# Mutating a minibinder against a Planctomycetaceae protein

The target is a carboxypeptidase regulatory-like domain-containing protein from Planctomycetaceae.

Target sequence: METPEKPADTASVSGKVTLNGSPVTSGQVGLYSVDYGTLIQGDLDKKGEFTIADPVAPGDYQVFFIGTKGMPDKYISETSSDYIVTVKDEANQLTIDIKS

Starting binder: SALERELRRVEQEIIDTYEYMALLRMLRAATSSSFARRMYRREFGEARDTYKALLKEQIALRRRLQ

Backbone model:
């Protein structure tokens, strides 16, 4: 079994979150590293946009939400979320569309 | 139903594996032994593979229960 070493935190991440087409304008978006078990989060602004303050390791992340309104229950915890995004080793502009 | 019981079991296994992965990260960070660090990294990789498989199973079960 091969276990890759975690890559350096070289990516930048920002994006926008909508729920049923409407911006999610309060609370936080969380990203849990499926590959490395690290957790990062960013605040949602009045446009439904977020920017992760620190550099991010490339890889696959489960998307979840903290303190948001109307979000389906499966997305309010990293362990229940099946929404996966890939962070590339570059500047990432994620579009996260949630349907209920 | 049997499908609902299986989904609950998978959901619990996801939580358990998540917690085990967090423990392994903590143990790896706490030791100065290079042997122990390699052991924890190996165990983490195995747990991570299990976690990813459980996520796929969860998705499949959720689809069948829709």
């Amino acid at each position: 079994m091969e276990t890759p070493e975690k890559p350096a935190d070289t990516a930048s991440v920002s994006g926008k979150v909508t729920l049923n087409g409407s911006p999610v304008t309060s609370g936080q978006v969380g990203l849990y590293s499926v590959d490395y078990g690290t957790l990062i989060q960013g605040d949602l602004d009045k446009k439904g946009e977020f920017t992760i303050a620190d550099p991010v390791a490339p890889g696959d992340y489960q998307v979840f939400f903290i303190g948001t309104k109307g979000m389906p229950d499966k997305y309010i915890s990293e362990t229940s979320s099946d929404y996966i995004v890939t962070v590339k080793d570059e500047a990432n502009q994620l579009t996260i569309d949630i349907k209920s | 139903s049997a499908l609902e019981r299986e989904l609950r079991r998978v959901e619990q296994e996801i939580i358990d594996t998540y917690e085990y992965m967090a423990l392994l990260r903590m143990l790896r960070a706490a030791t100065s032994s290079s042997f122990a660090r390699r052991m924890y990294r190996r165990e983490f990789g195995e747990a991570r593979d299990t976690y990813k498989a459980l996520l796929k199973e969860q998705i499949a079960l959720r689809r069948r229960l829709q």

Every structure and binding outcome here is a computed prediction, not a measurement.

## Trial 1: Y18D and F44P

The pairing of Y18D and F44P is worth a look, because it is predicted to impair binding severely. In the starting design, our first reference, Y18 on helix 1 rests against target Y32, E78 and T79 and hydrogen-bonds to E78. F44 on helix 2 meets target Y36.

The mutant cannot be placed reliably on the target. Aspartate may repel target E78 and proline may disrupt the helix, but this trial cannot separate the two effects.

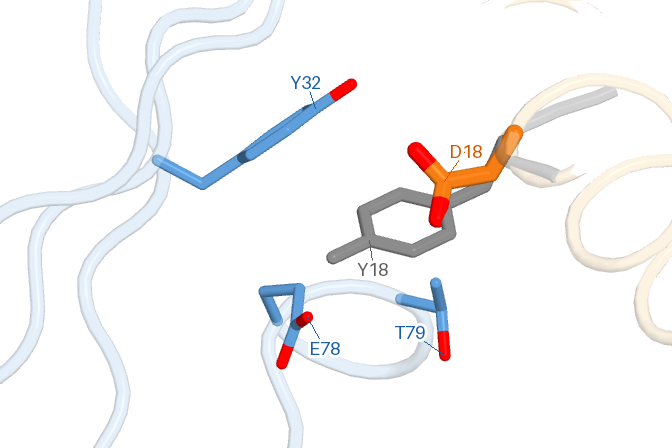
Y18D laid onto the reference pose near target Y32, E78 and T79, with the old side chain gray, the new one orange and target residues blue. These views use one predicted model apiece and draw its polar contacts as dashes; some don't hold up in repeat predictions, and the text doesn't count them.

## Trial 2: Y51H

The change is Y51H, and the binder's predicted hold on the target becomes far looser. Y51, on helix 2, lies against target Y32 and Q62 and hydrogen-bonds to Q62. With histidine, no convincing bound arrangement emerges. The smaller, more polar ring probably cannot reproduce tyrosine's combination of surface and reach.

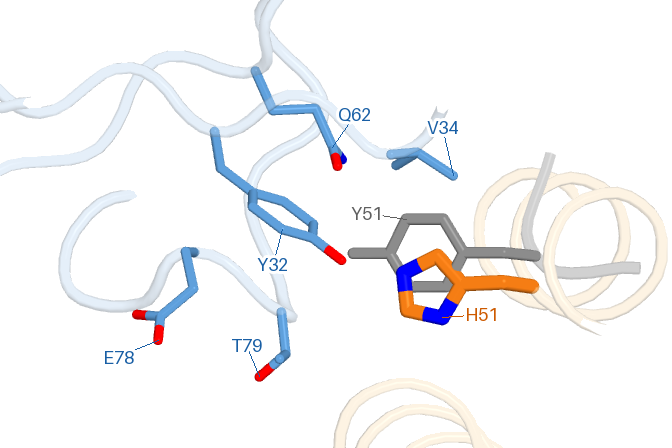
Y51H with target Y32, V34, Q62, E78 and T79.

## Trial 3: M39F

Our model estimates that M39F leaves binding about the same. Neither methionine nor phenylalanine makes lasting contact with the target from this spot on helix 2, so the new ring appears to have nothing to engage. The mutation is not kept.

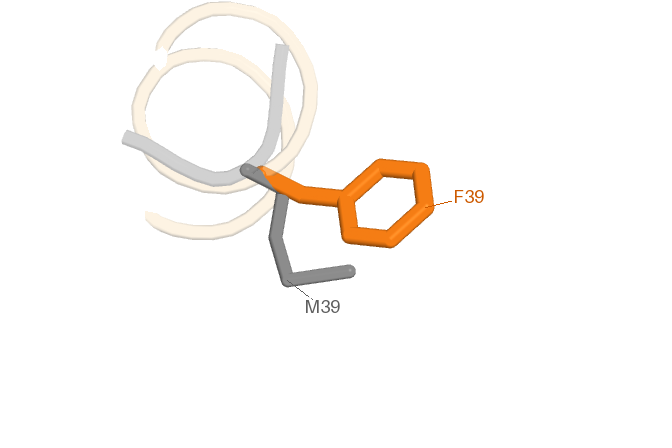
M39F, with no target residue close enough to draw.

## Trial 4: F35Y

F35Y merits a look, because it is predicted to make little difference to binding. It adds a hydroxyl to a ring on helix 2, but neither residue touches the target consistently, which likely leaves that hydroxyl without a partner across the interface. The starting design remains the reference.

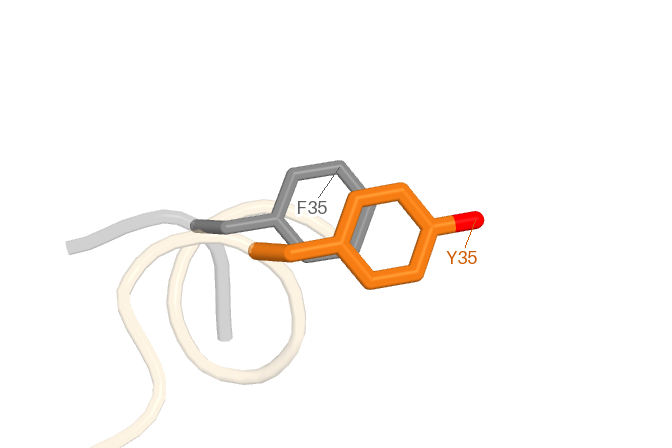
F35Y, with no target residue near enough to show.

## Trial 5: R25L

With R25L, the modelled hold on the target is much looser. R25 reaches from helix 1 to hydrogen-bond with the backbone of target Y36 and lean against target G37. Leucine is shorter and its side chain cannot form hydrogen bonds, a plausible reason why the mutant has no dependable position on the target.

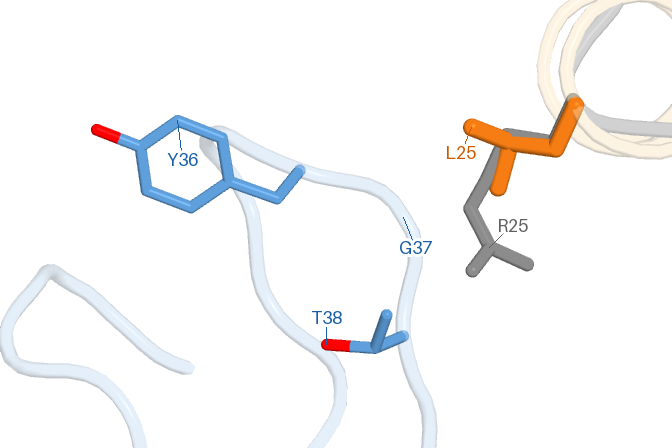
R25L laid onto the reference pose beside target Y36, G37 and T38.

## Trial 6: Y51L

Our model estimates that Y51L sharply diminishes binding, and it can no longer say with confidence where the binder sits. Leucine offers a hydrophobic surface, but lacks both a flat ring to set against target Y32 and a hydroxyl for target Q62. Hydrophobicity alone seems insufficient here.

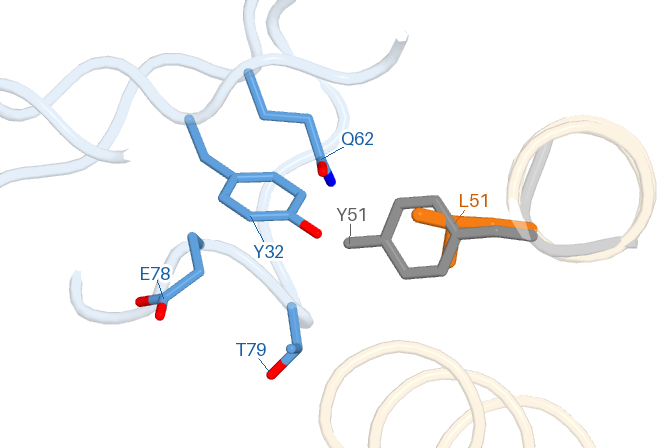
Y51L laid onto the reference pose near target Y32, Q62, E78 and T79.

## Trial 7: L3D and M21K

L3D with M21K deserves a look, because the pair is predicted to improve binding greatly. Both sit on helix 1. Binder position 3 has no stable contact before or after. M21 only grazes target Y32 and V34, whereas K21 hydrogen-bonds to Y32 and to the backbone of V34. Binder L55 also gains contact with target V34.

Lysine's amino group can satisfy polar atoms that methionine leaves unused, so M21K is the likelier cause, though neither mutation is tested alone. Both are carried into the new reference.

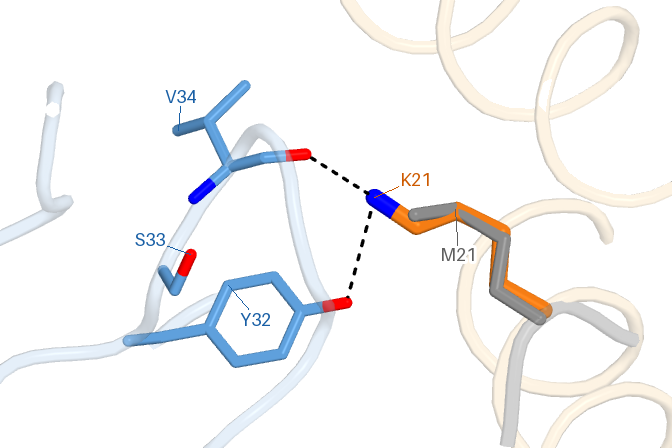
M21K with target Y32, S33 and V34.

## Trial 8: R41F and R62I

The changes are R41F and R62I, and the predicted hold is far looser. These arginines lie toward opposite ends of helix 2. R41 hydrogen-bonds with target T3 and forms a salt bridge with target E5. R62 hydrogen-bonds to the backbone of target S80 and pairs with target D82, although it also presses against the like-charged target K74.

The mutant finds no well-defined placement. Losing the partners of those acidic residues may outweigh any relief from repulsion, but the cost cannot be assigned to either mutation.

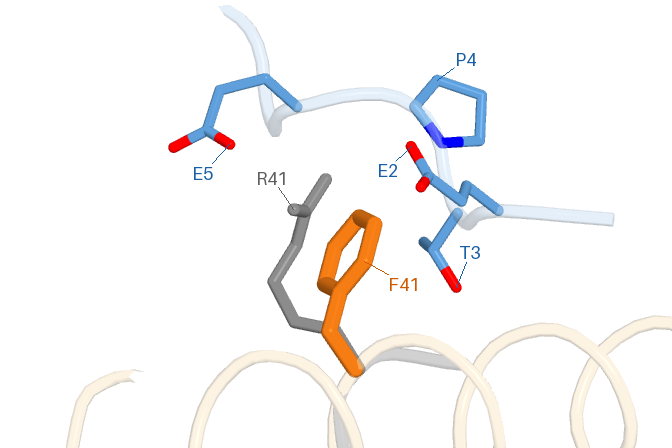
R41F laid onto the reference pose near target E2, T3, P4 and E5.

## Trial 9: I14V

Our model estimates that I14V does not appreciably change binding. Valine is one carbon smaller than isoleucine, yet it still reaches target T79 from helix 1, which may be all this position needs. Binder Y51 picks up a contact with target V34 without evident benefit. The reference keeps I14.

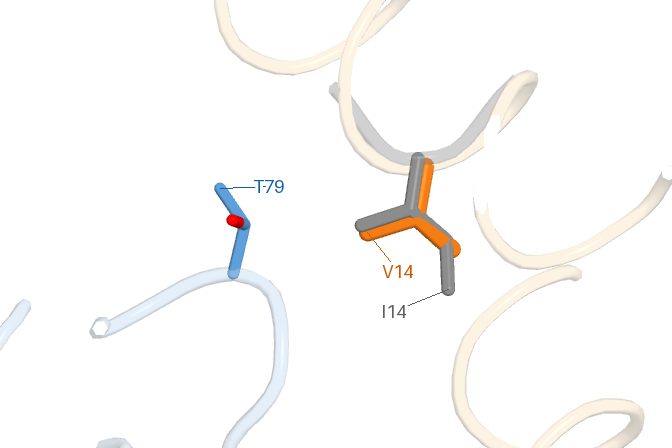
I14V beside target T79.

## Trial 10: Y18F

Y18F is worth examining, because it is predicted to weaken binding greatly. Phenylalanine still nestles against target Y32, E78 and T79, but without the hydroxyl it loses the hydrogen bond to E78. Since the ring's contacts survive, that bond appears to be a major part of what tyrosine contributes.

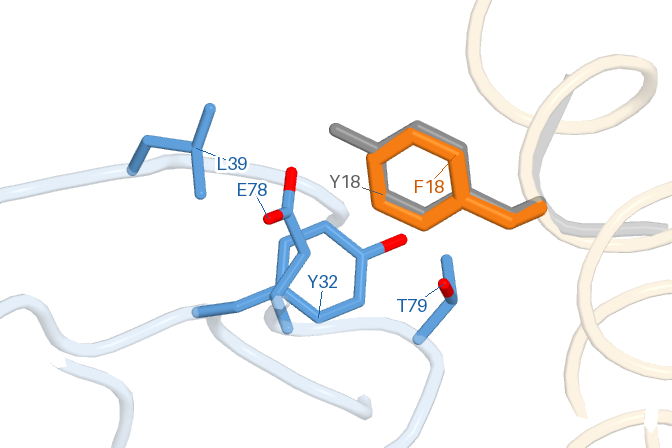
Y18F with target Y32, L39, E78 and T79.

## Trial 11: F44V and R48S

With F44V and R48S together, the computed hold is much looser. In the reference, these neighbors on helix 2 cover a target loop, F44 against its Y36 and R48 against its D35. The mutant's bound position is uncertain. Both replacements are considerably smaller and may fall short of the loop, though either could account for most of the loss.

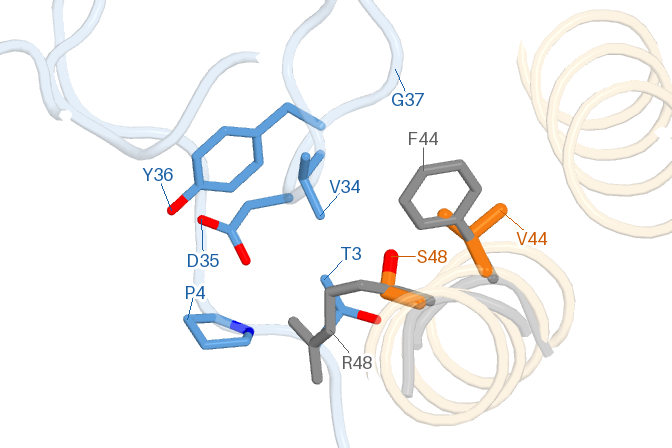
F44V and R48S laid onto the reference pose near target T3, P4, V34, D35, Y36 and G37.

## Trial 12: R48V and Y51N

Our model estimates that R48V with Y51N greatly diminishes binding, leaving no trustworthy arrangement of the complex. Valine removes the long, positive side chain beside target D35, and asparagine removes the ring beside target Y32 and Q62. Given the earlier results at binder position 51, Y51N could be enough by itself, so we learn little about R48.

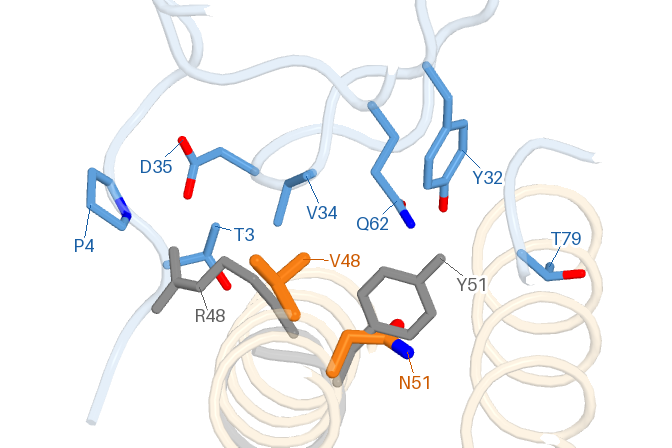
R48V and Y51N laid onto the reference pose, with target residues including Y32, V34, D35 and Q62.

## Trial 13: G45A

G45A is worth a look, because it is predicted to improve binding. The backbone of G45, on helix 2, hydrogen-bonds to target T3, while alanine sits against T3 instead. Binder R41 also loses its backbone hydrogen bond to that threonine.

The added methyl group may fill a small gap, and alanine favors a helix more than glycine does. Either effect could offset the lost bonds. G45A joins the reference.

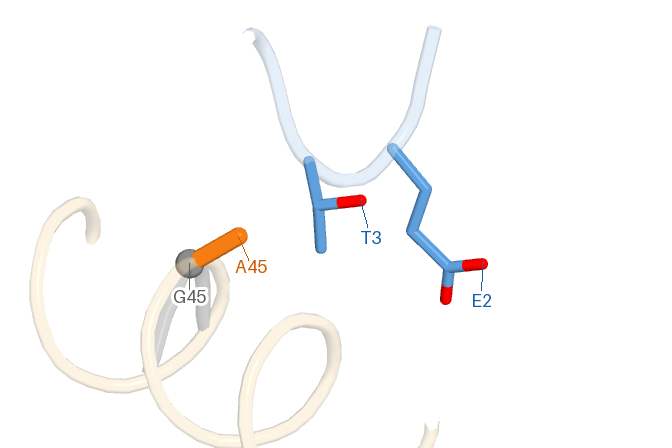
G45A with target E2 and T3.

## Trial 14: F44I and Q58K

The changes are F44I and Q58K, and the expected hold is far looser. Isoleucine replaces the ring that meets target Y36. Farther along helix 2, lysine replaces a glutamine that only brushes target T79 through D82.

The mutant does not settle into a reliable position, so there are no new contacts to explain the result. Each pair that has removed binder F44 has fared badly, which points toward the ring without isolating it.

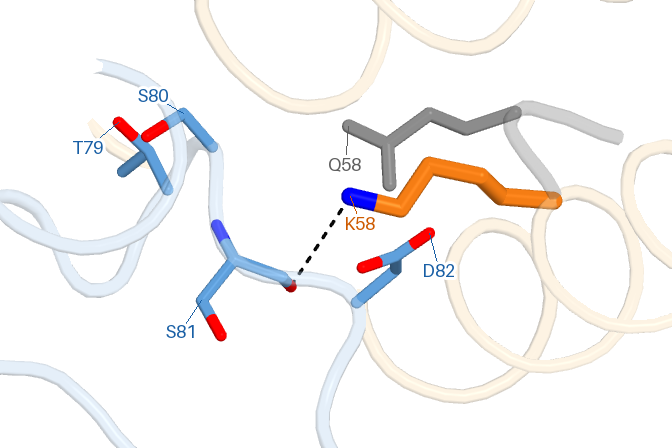
Q58K with target T79, S80, S81 and D82.

## Trial 15: R25Q

Our model estimates that R25Q diminishes binding. Glutamine preserves the hydrogen bond to the backbone of target Y36 but gives up the contact with target G37. The setback is milder than that of R25L, albeit against a different reference. Together they suggest that both hydrogen bonding and arginine's length matter here.

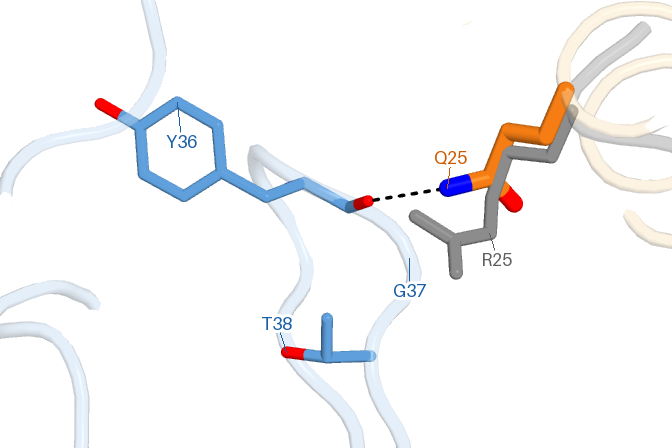
R25Q with target Y36, G37 and T38.

## Trial 16: Y51I

Y51I merits a look, because it is predicted to impair binding badly. In the current reference, Y51 fits against target Y32, V34 and Q62 and still hydrogen-bonds to Q62. Isoleucine yields no credible bound structure. As with leucine, a branched aliphatic side chain seems a poor substitute for a long ring with a polar tip.

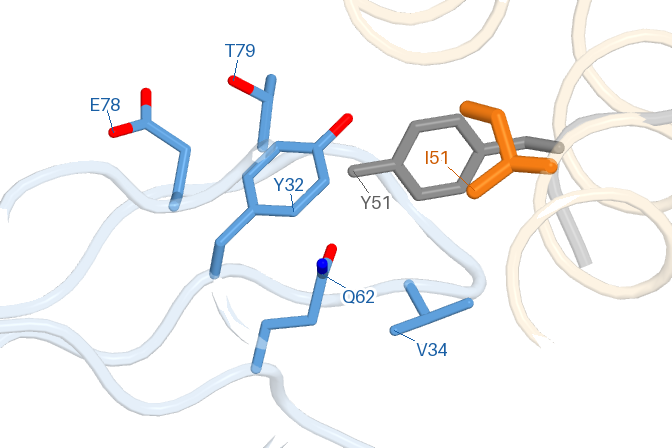
Y51I laid onto the reference pose near target Y32, V34, Q62, E78 and T79.

## Trial 17: Y51E

With Y51E, the predicted hold is far looser, and the binder's placement becomes unclear. Glutamate could in principle accept a hydrogen bond from target Q62. However, it swaps an aromatic surface for a charge beside target Y32 and V34, where shedding water is probably costly.

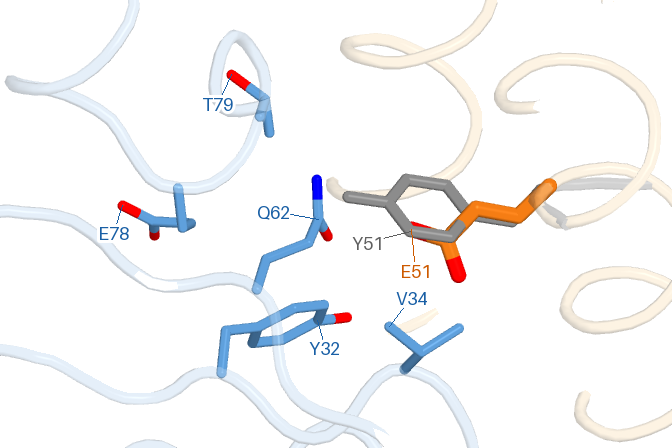
Y51E laid onto the reference pose near target Y32, V34, Q62, E78 and T79.

## Trial 18: Q58M

Our model estimates that Q58M boosts binding. Where glutamine merely skims target T79 through D82, methionine settles against D82. Its flexible, nonpolar side chain may fit the local shape better, though contact with an aspartate is only a partial explanation. Q58M is carried forward.

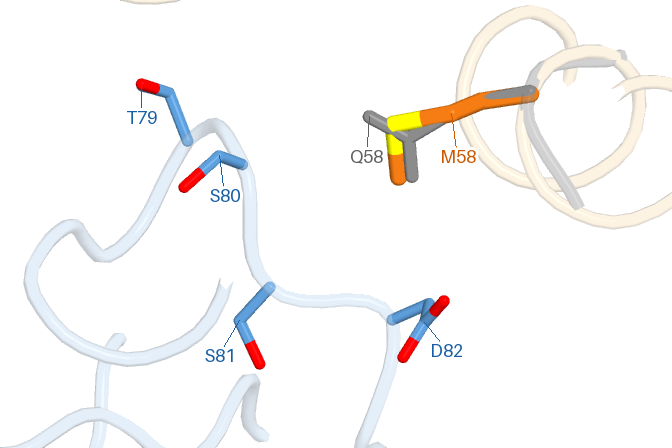
Q58M with target T79, S80, S81 and D82.

## The final design

The best design combines L3D, M21K, G45A and Q58M. It is predicted to bind far better than the starting design, and its interface is modelled with confidence.

Final binder: SADERELRRVEQEIIDTYEYKALLRMLRAATSSSFARRMYRREFAEARDTYKALLKEMIALRRRLQ

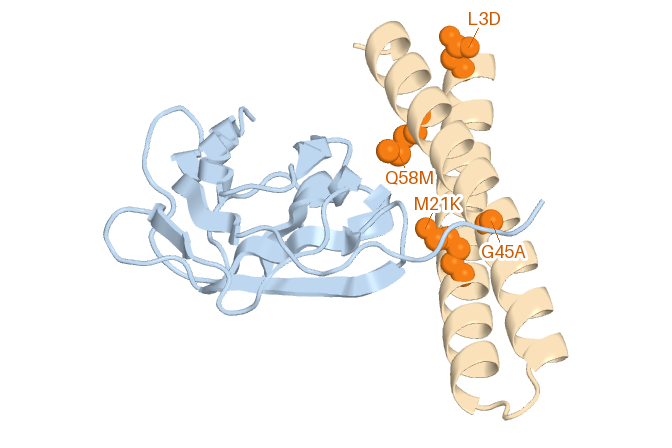
The final complex, with the target pale blue, the binder pale orange and the side chains that differ from the start as orange spheres.

## What this target wants from a binder

The predictions favor tyrosines at binder positions 18 and 51, both lying against target Y32. Y18 appears to need its hydroxyl for target E78, and none of the replacements tried matches Y51 beside target V34 and Q62.

Nearby, they favor long hydrogen-bond donors that reach the target's backbone: arginine at binder position 25 and probably lysine at 21, which is tested only alongside L3D. On helix 2, they prefer alanine to glycine at 45, against target T3, and methionine to glutamine at 58, against target D82. Keeping binder F44, R41, R48 and R62 also looks prudent, although that evidence comes entirely from paired mutations.

Binder position 14 accepts isoleucine or valine, and the aromatic swaps at 35 and 39, away from the interface, bring no predicted gain. The predictions argue most strongly against replacing either key tyrosine, shortening R25, or trading the interface's polar contacts for purely hydrophobic side chains.